Nanobody variants against the molybdopterin synthase sulfur carrier subunit

This site on the molybdopterin synthase sulfur carrier subunit mixes hydrophobic strand residues with charged groups on a helix and nearby loops. A nanobody has to cover the greasy surface without burying those charges unpaired. Structures and outcomes here are computed rather than measured, each effect coming from a comparison of predicted interfaces.

Target: MVSRCQVEVLYFAESAEITGIRSETISVPQEIKALQLWNEIETRHPGLADIRNQVIFAVRQEYAELGHQLLLLQSGDEIAIIPPISGG

Starting nanobody: QVQLQESGGGLVQPGGSLRLSCAASGFTFDEIIMSWVRQAPGEGREWVSDIVVGSGKTYYADSVKGRFTIARDNVKNTLYLLMDSLKSDDTAVYYCARLALQRARETVFEYWGQGTQVTVSS

Modelled complex:
Amino acid sequence: MVSRCQVEVLYFAESAEITGIRSETISVPQEIKALQLWNEIETRHPGLADIRNQVIFAVRQEYAELGHQLLLLQSGDEIAIIPPISGG
Amino acid sequence: QVQLQESGGGLVQPGGSLRLSCAASGFTFDEIIMSWVRQAPGEGREWVSDIVVGSGKTYYADSVKGRFTIARDNVKNTLYLLMDSLKSDDTAVYYCARLALQRARETVFEYWGQGTQVTVSS
Repeated sequence: MVSRCQVEVLYFAESAEITGIRSETISVPQEIKALQLWNEIETRHPGLADIRNQVIFAVRQEYAELGHQLLLLQSGDEIAIIPPISGG
Repeated sequence: QVQLQESGGGLVQPGGSLRLSCAASGFTFDEIIMSWVRQAPGEGREWVSDIVVGSGKTYYADSVKGRFTIARDNVKNTLYLLMDSLKSDDTAVYYCARLALQRARETVFEYWGQGTQVTVSS
């Protein structure tokens, strides 16, 4: 049984422009792979697909690669969608 | 110590213009995102605009595109929001914010100013 939690998703620069917001709260499973979390976010904001390969995905202010990484989330955690700032 | 102080707000008629300033100290404008956010009474904060300071790229909420311009002056360590064609819906307290990206560790939402009031009324 996988409990759900409420996390805050934060958008910056191009991701903020695509979504139209700085942040929103979403409900997600506490145990979820990083790619699956991205897919949940992308479903809510389909325009993010256009920048998927350019963004930095951060969980609790630590970078996470989209893919296999298993995330253990708690309510109040922050997920940041950050485009490259210095050409990365 | 990082400090941000907004200024330039005031009372203006619809269709008018204002320039907001955000004086920054305690850091340099490099590899960061600076933002403007606003909050009307009784409402949540609304994102207005971002600038990626290193590249100069700018981004805007749909509600302000074409009317607002975010700009920076790296010599003065000052962020600006140039507001034209103001509407009553733009009435809010405007805050600047610094968003620092640290590649090796974490993104930090660190610093807000105290805000500057913009009131658009006839």

Numbering is sequential along each chain, not by antibody convention. Residues belong to the binder unless marked as the target's, and the parent is the best design so far.

1. I33->R + R105->Y scores far below the parent. In the parent, I33 of CDR1 rests on target I85, and R105 of CDR3 grazes target Y63. The mutant has no reliable pose, but a charge beside isoleucine is a plausible liability.

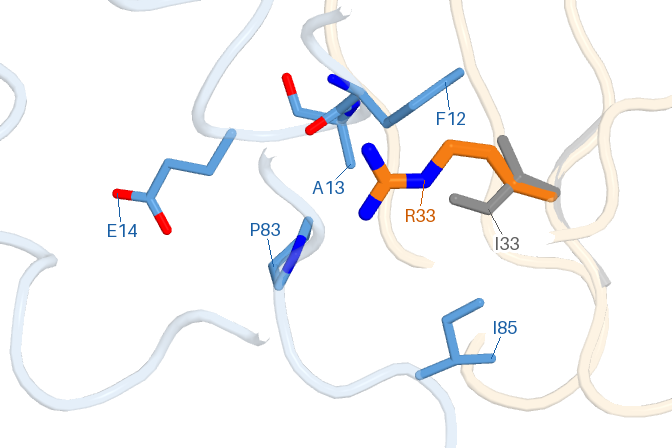
I33->R overlaid near target F12, A13 and I85, with the old side chain gray, the new one orange and target residues blue. Only one of the repeated predictions is pictured each time, with dashes for its possible hydrogen bonds; some don't hold up in repeat predictions, and the text doesn't count them.

2. I32->V + L101->D is a poorer predicted binder. L101 lies against target Y63 and I85, while I32 only brushes the latter. Neither replacement holds a contact, the pose shifts, and E31 leaves target S86. Aspartate probably suits this nonpolar patch less than leucine does.

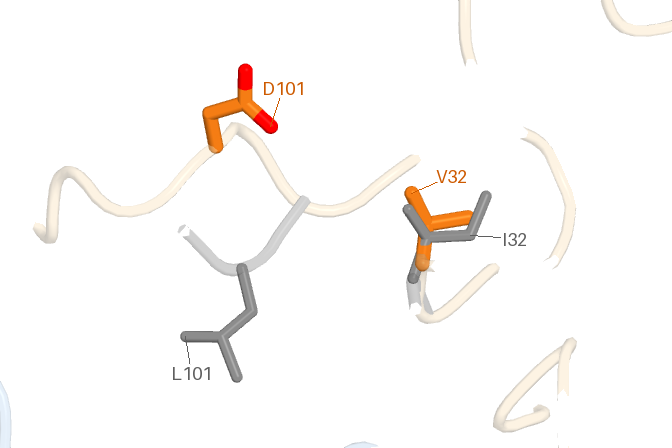
L101->D and I32->V, with the parent laid onto the new pose and no target residue close enough to draw.

3. With V52->T + F109->W, the modelled interface deteriorates sharply. V52 of CDR2 touches target I85, and F109 just reaches target Q61. Added polarity at 52 or bulk at 109 could be responsible, though the mutant cannot be placed with confidence.

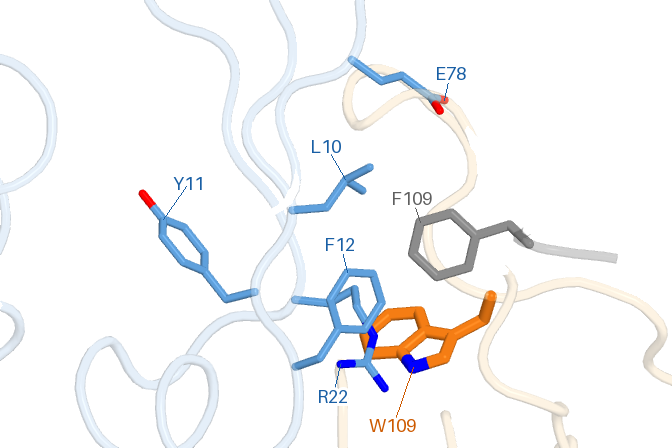
F109->W overlaid near target L10, F12 and R22.

4. D50->K + Y59->H badly underperforms in silico. D50 hydrogen-bonds to the backbone of target A13 and pairs with target R22, while Y59 covers target A13, E14 and E17. Lysine cannot accept that bond and may repel the arginine. No dependable pose emerges.

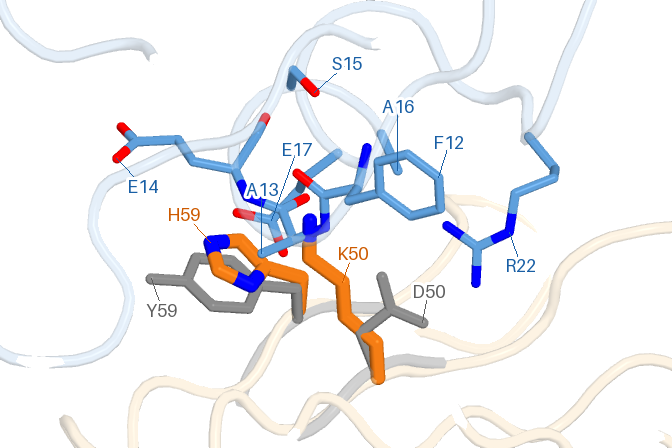
D50->K and Y59->H overlaid near target A13, E14, E17 and R22.

5. I32->A + L101->Y + R105->T is predicted to impair binding severely. Of the three original residues, only L101 makes substantial contact, with target Y63 and I85. Tyrosine may fit poorly there, but the mutant's uncertain placement leaves the cause open.

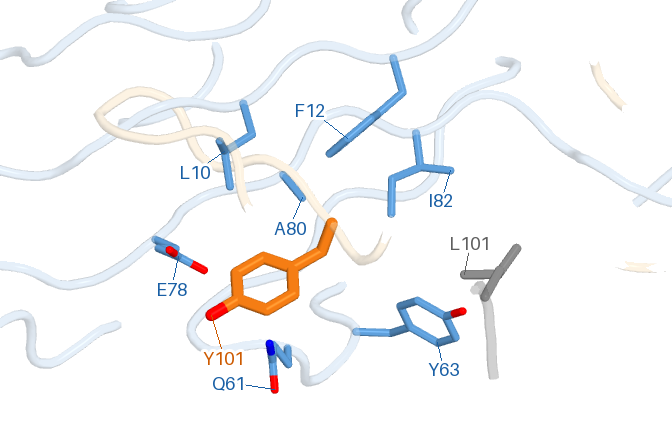
L101->Y overlaid near target F12, Y63 and I82.

6. E31->D + I33->D falls far below the parent's score. E31 normally meets target S86, next to the contact between I33 and target I85. The mutant finds no convincing pose, perhaps because short carboxylates cover this loop poorly and are costly to strip of water.

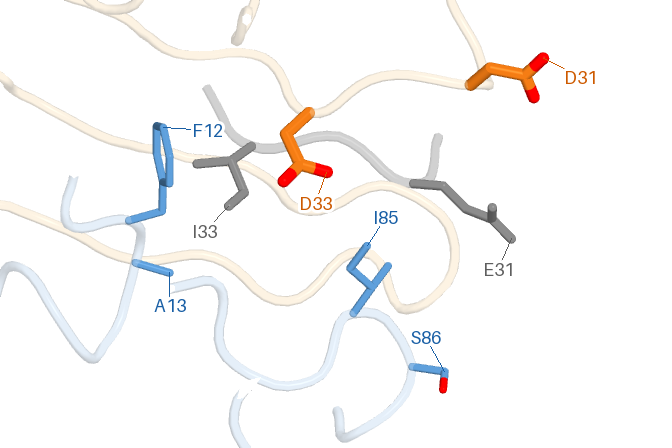
I33->D and E31->D with target F12, A13, I85 and S86.

7. I33->W + F109->V is a much poorer predicted binder, with no settled pose. Tryptophan keeps position 33 hydrophobic but may be too large beside target I85. Shrinking F109, which skims target Q61, could also contribute.

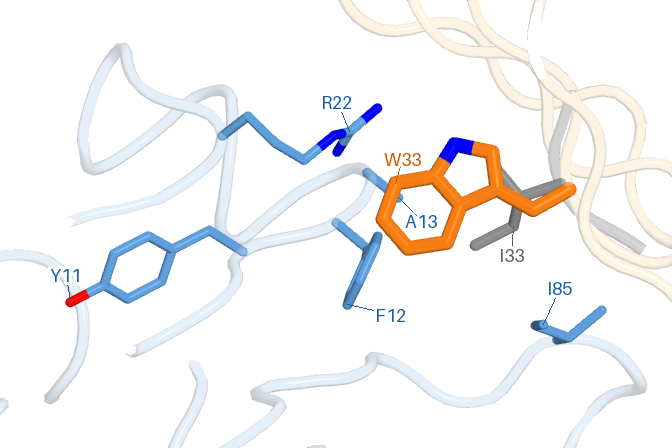
I33->W overlaid near target F12, A13 and I85.

8. I33->D + D50->F underperforms heavily in silico. The edits put charge where the parent touches target I85, and an apolar ring where it bonds to target A13 and R22. Both look mismatched, although there is no trustworthy pose to inspect.

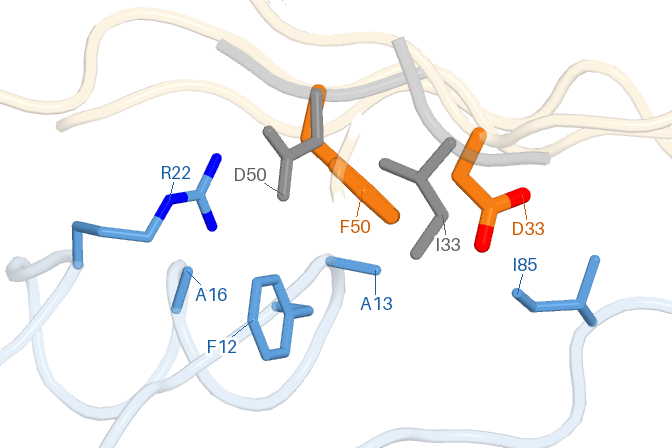
D50->F and I33->D overlaid near target A13, R22 and I85.

9. Under Y59->T + R103->H, the modelled interface deteriorates greatly and the pose becomes uncertain. R103 has no lasting contact, so suspicion falls on position 59, where threonine is probably too small to span target A13, E14 and E17 as tyrosine does.

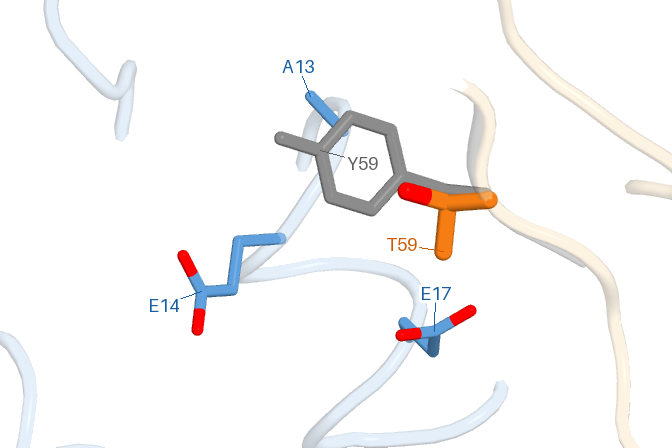
Y59->T overlaid near target A13, E14 and E17.

10. E31->Q + S35->D + D50->L scores far below the parent and yields no credible pose. The parent's E31 touches target S86, and both S35 and D50 engage target R22. An acid at 35 may be unable to replace D50, which also bonds to the target backbone, but the edits cannot be separated.

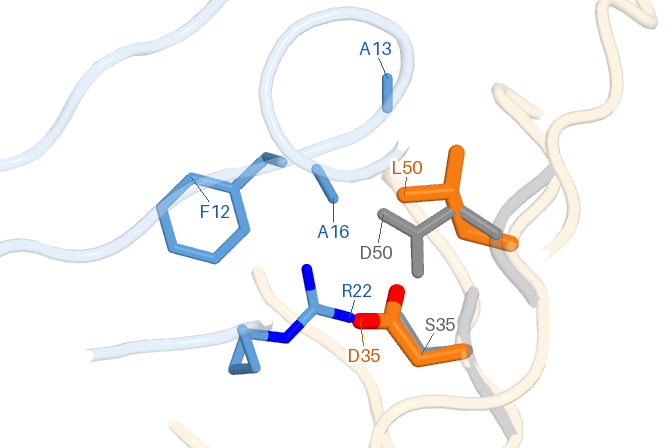
D50->L and S35->D overlaid near target A13, A16 and R22.

11. R103->L + E106->V outperforms the parent in silico. E106 only grazes target Q61 and E62, whereas valine settles against target I56 and Y63. Position 103 makes no steady contact either way. Trading an acid near another acid for hydrophobic packing plausibly helps, even though K65 loses its salt bridge to target E17 and L101 leaves target Y63. Both edits carry forward.

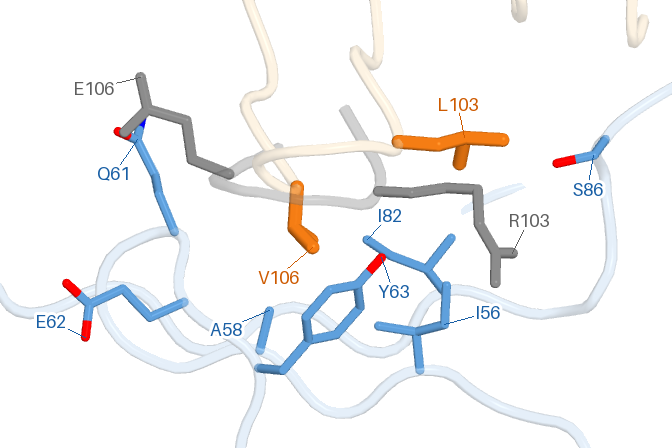
E106->V and R103->L with target I56, Q61, E62 and Y63.

12. D50->Q + L103->V is predicted to impair binding greatly relative to the new parent. L103 has no stable partner, making the change at D50 the likelier cause. Glutamine is neutral and longer, and may fit poorly between target A13 and R22, though the mutant's pose is unresolved.

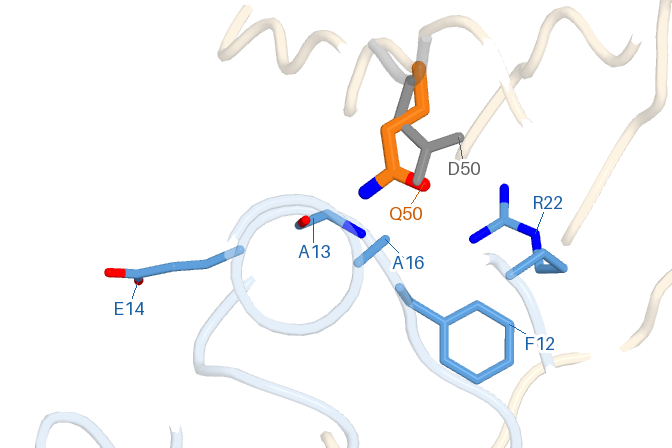
D50->Q overlaid near target A13, A16 and R22.

13. Q102->N + V106->R + F109->H is a far better predicted binder. R106 gives up valine's contact with target I56 but still lies against target Y63 and adds a backbone-to-backbone hydrogen bond with it. V108 forms another with target Q61, suggesting strand-like pairing. N102 now brushes target Y63, and position 109 remains without a steady contact. L99 gains target I82, and K65 swaps packing on target E17 for a salt bridge. D50 loses its salt bridge to target R22, and Y60 its backbone bond to target E17. All three edits carry forward, with none individually credited.

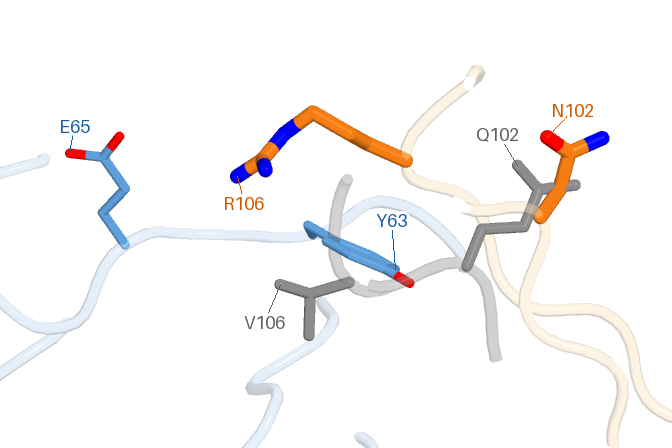
V106->R and Q102->N near target Y63 and E65, with the parent laid onto the new pose.

14. G54->L + V108->L scores far below this parent. G54 sits at the fringe of target G87, while V108 nestles among target A58, Q61, Y63 and I82. Either site may lack room for leucine, and without a reliable pose neither can be singled out.

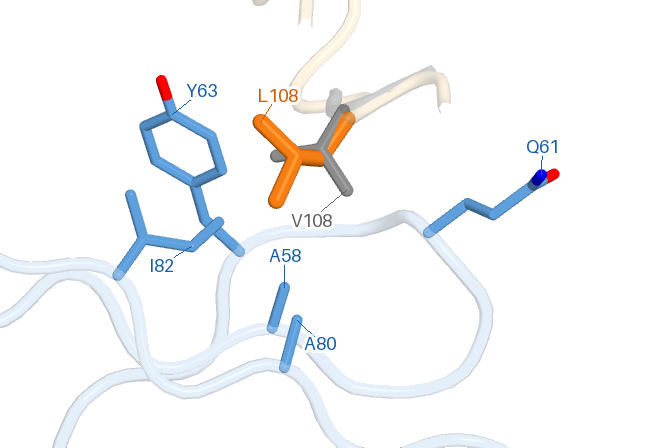
V108->L overlaid near target A58, Q61, Y63 and I82.

15. With E31->T + R106->Y, the modelled interface deteriorates steeply. T31 loses the contact that E31 now makes with target I85, while Y106 keeps both the packing and the backbone bond with target Y63. The cost may come from the lost CDR1 contact or from removing a positive charge near an acidic target loop.

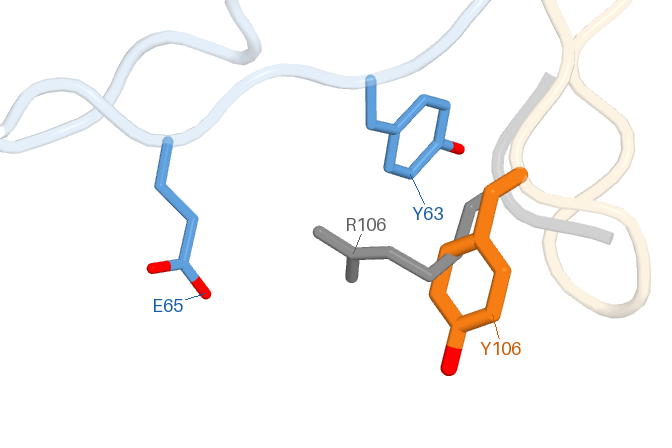
R106->Y with target Y63 and E65.

16. Y59->H + L103->F + R106->K underperforms by a wide margin in silico. H59 gains a hydrogen bond to target E17 but loses target E14. Positions 103 and 106 keep their contacts with target Y63. D50 recovers its salt bridge to target R22, yet S35 loses its bond to that arginine and W47 parts from target A16 and E17. Looser packing along the helix is a reasonable explanation.

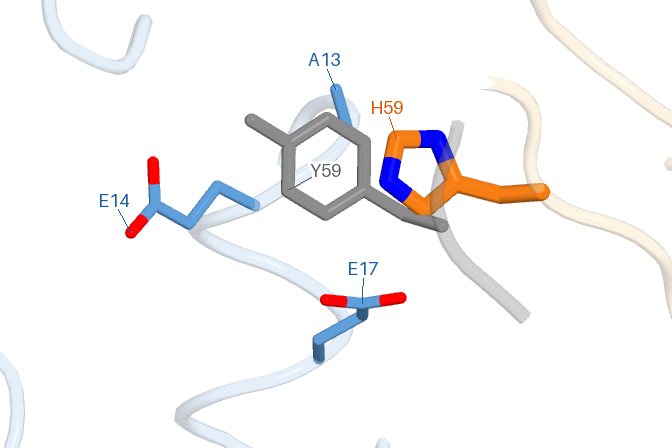
Y59->H with target A13, E14 and E17.

The best design is mutant 13, a far better predicted binder than the start, with a confidently modelled interface. Its net edits are Q102->N + R103->L + E106->R + F109->H.

Final nanobody: QVQLQESGGGLVQPGGSLRLSCAASGFTFDEIIMSWVRQAPGEGREWVSDIVVGSGKTYYADSVKGRFTIARDNVKNTLYLLMDSLKSDDTAVYYCARLALNLARRTVHEYWGQGTQVTVSS

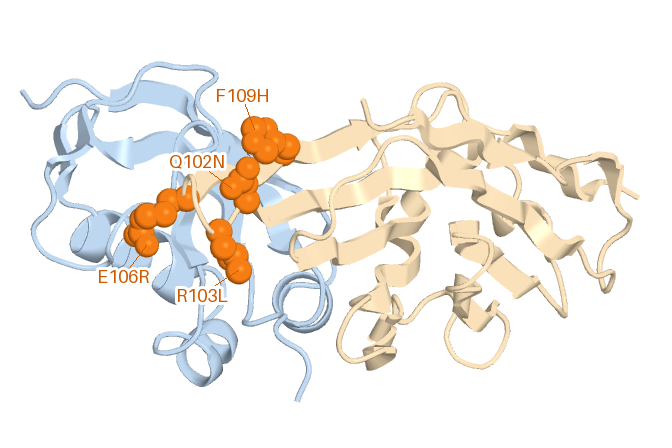
The final complex, with the target pale blue, the binder pale orange and side chains that differ from the start as orange spheres.

The predictions favor aliphatic side chains on this target's hydrophobic surface: I33, V52 and L101 around target I85, and L99 on target F12 and I82. Along the target helix they favor broad aromatics, W47 and Y59. Nearby, short polar groups fit, with S35 bonding to target R22 and D50 to the backbone of target A13. The salt bridge from D50 appears dispensable, and in the best design E110 pairs with target R22 and K65 with target E17.

In CDR3, the predictions favor backbone pairing with target Q61 and Y63, with a compact valine at 108 and arginine at 106. They disfavor mutants that put charge at 33 or 101, replace D50, shrink Y59, or add bulk at 33, 54, 101 or 108. Every mutant combines edits, so these preferences for single positions remain inferences.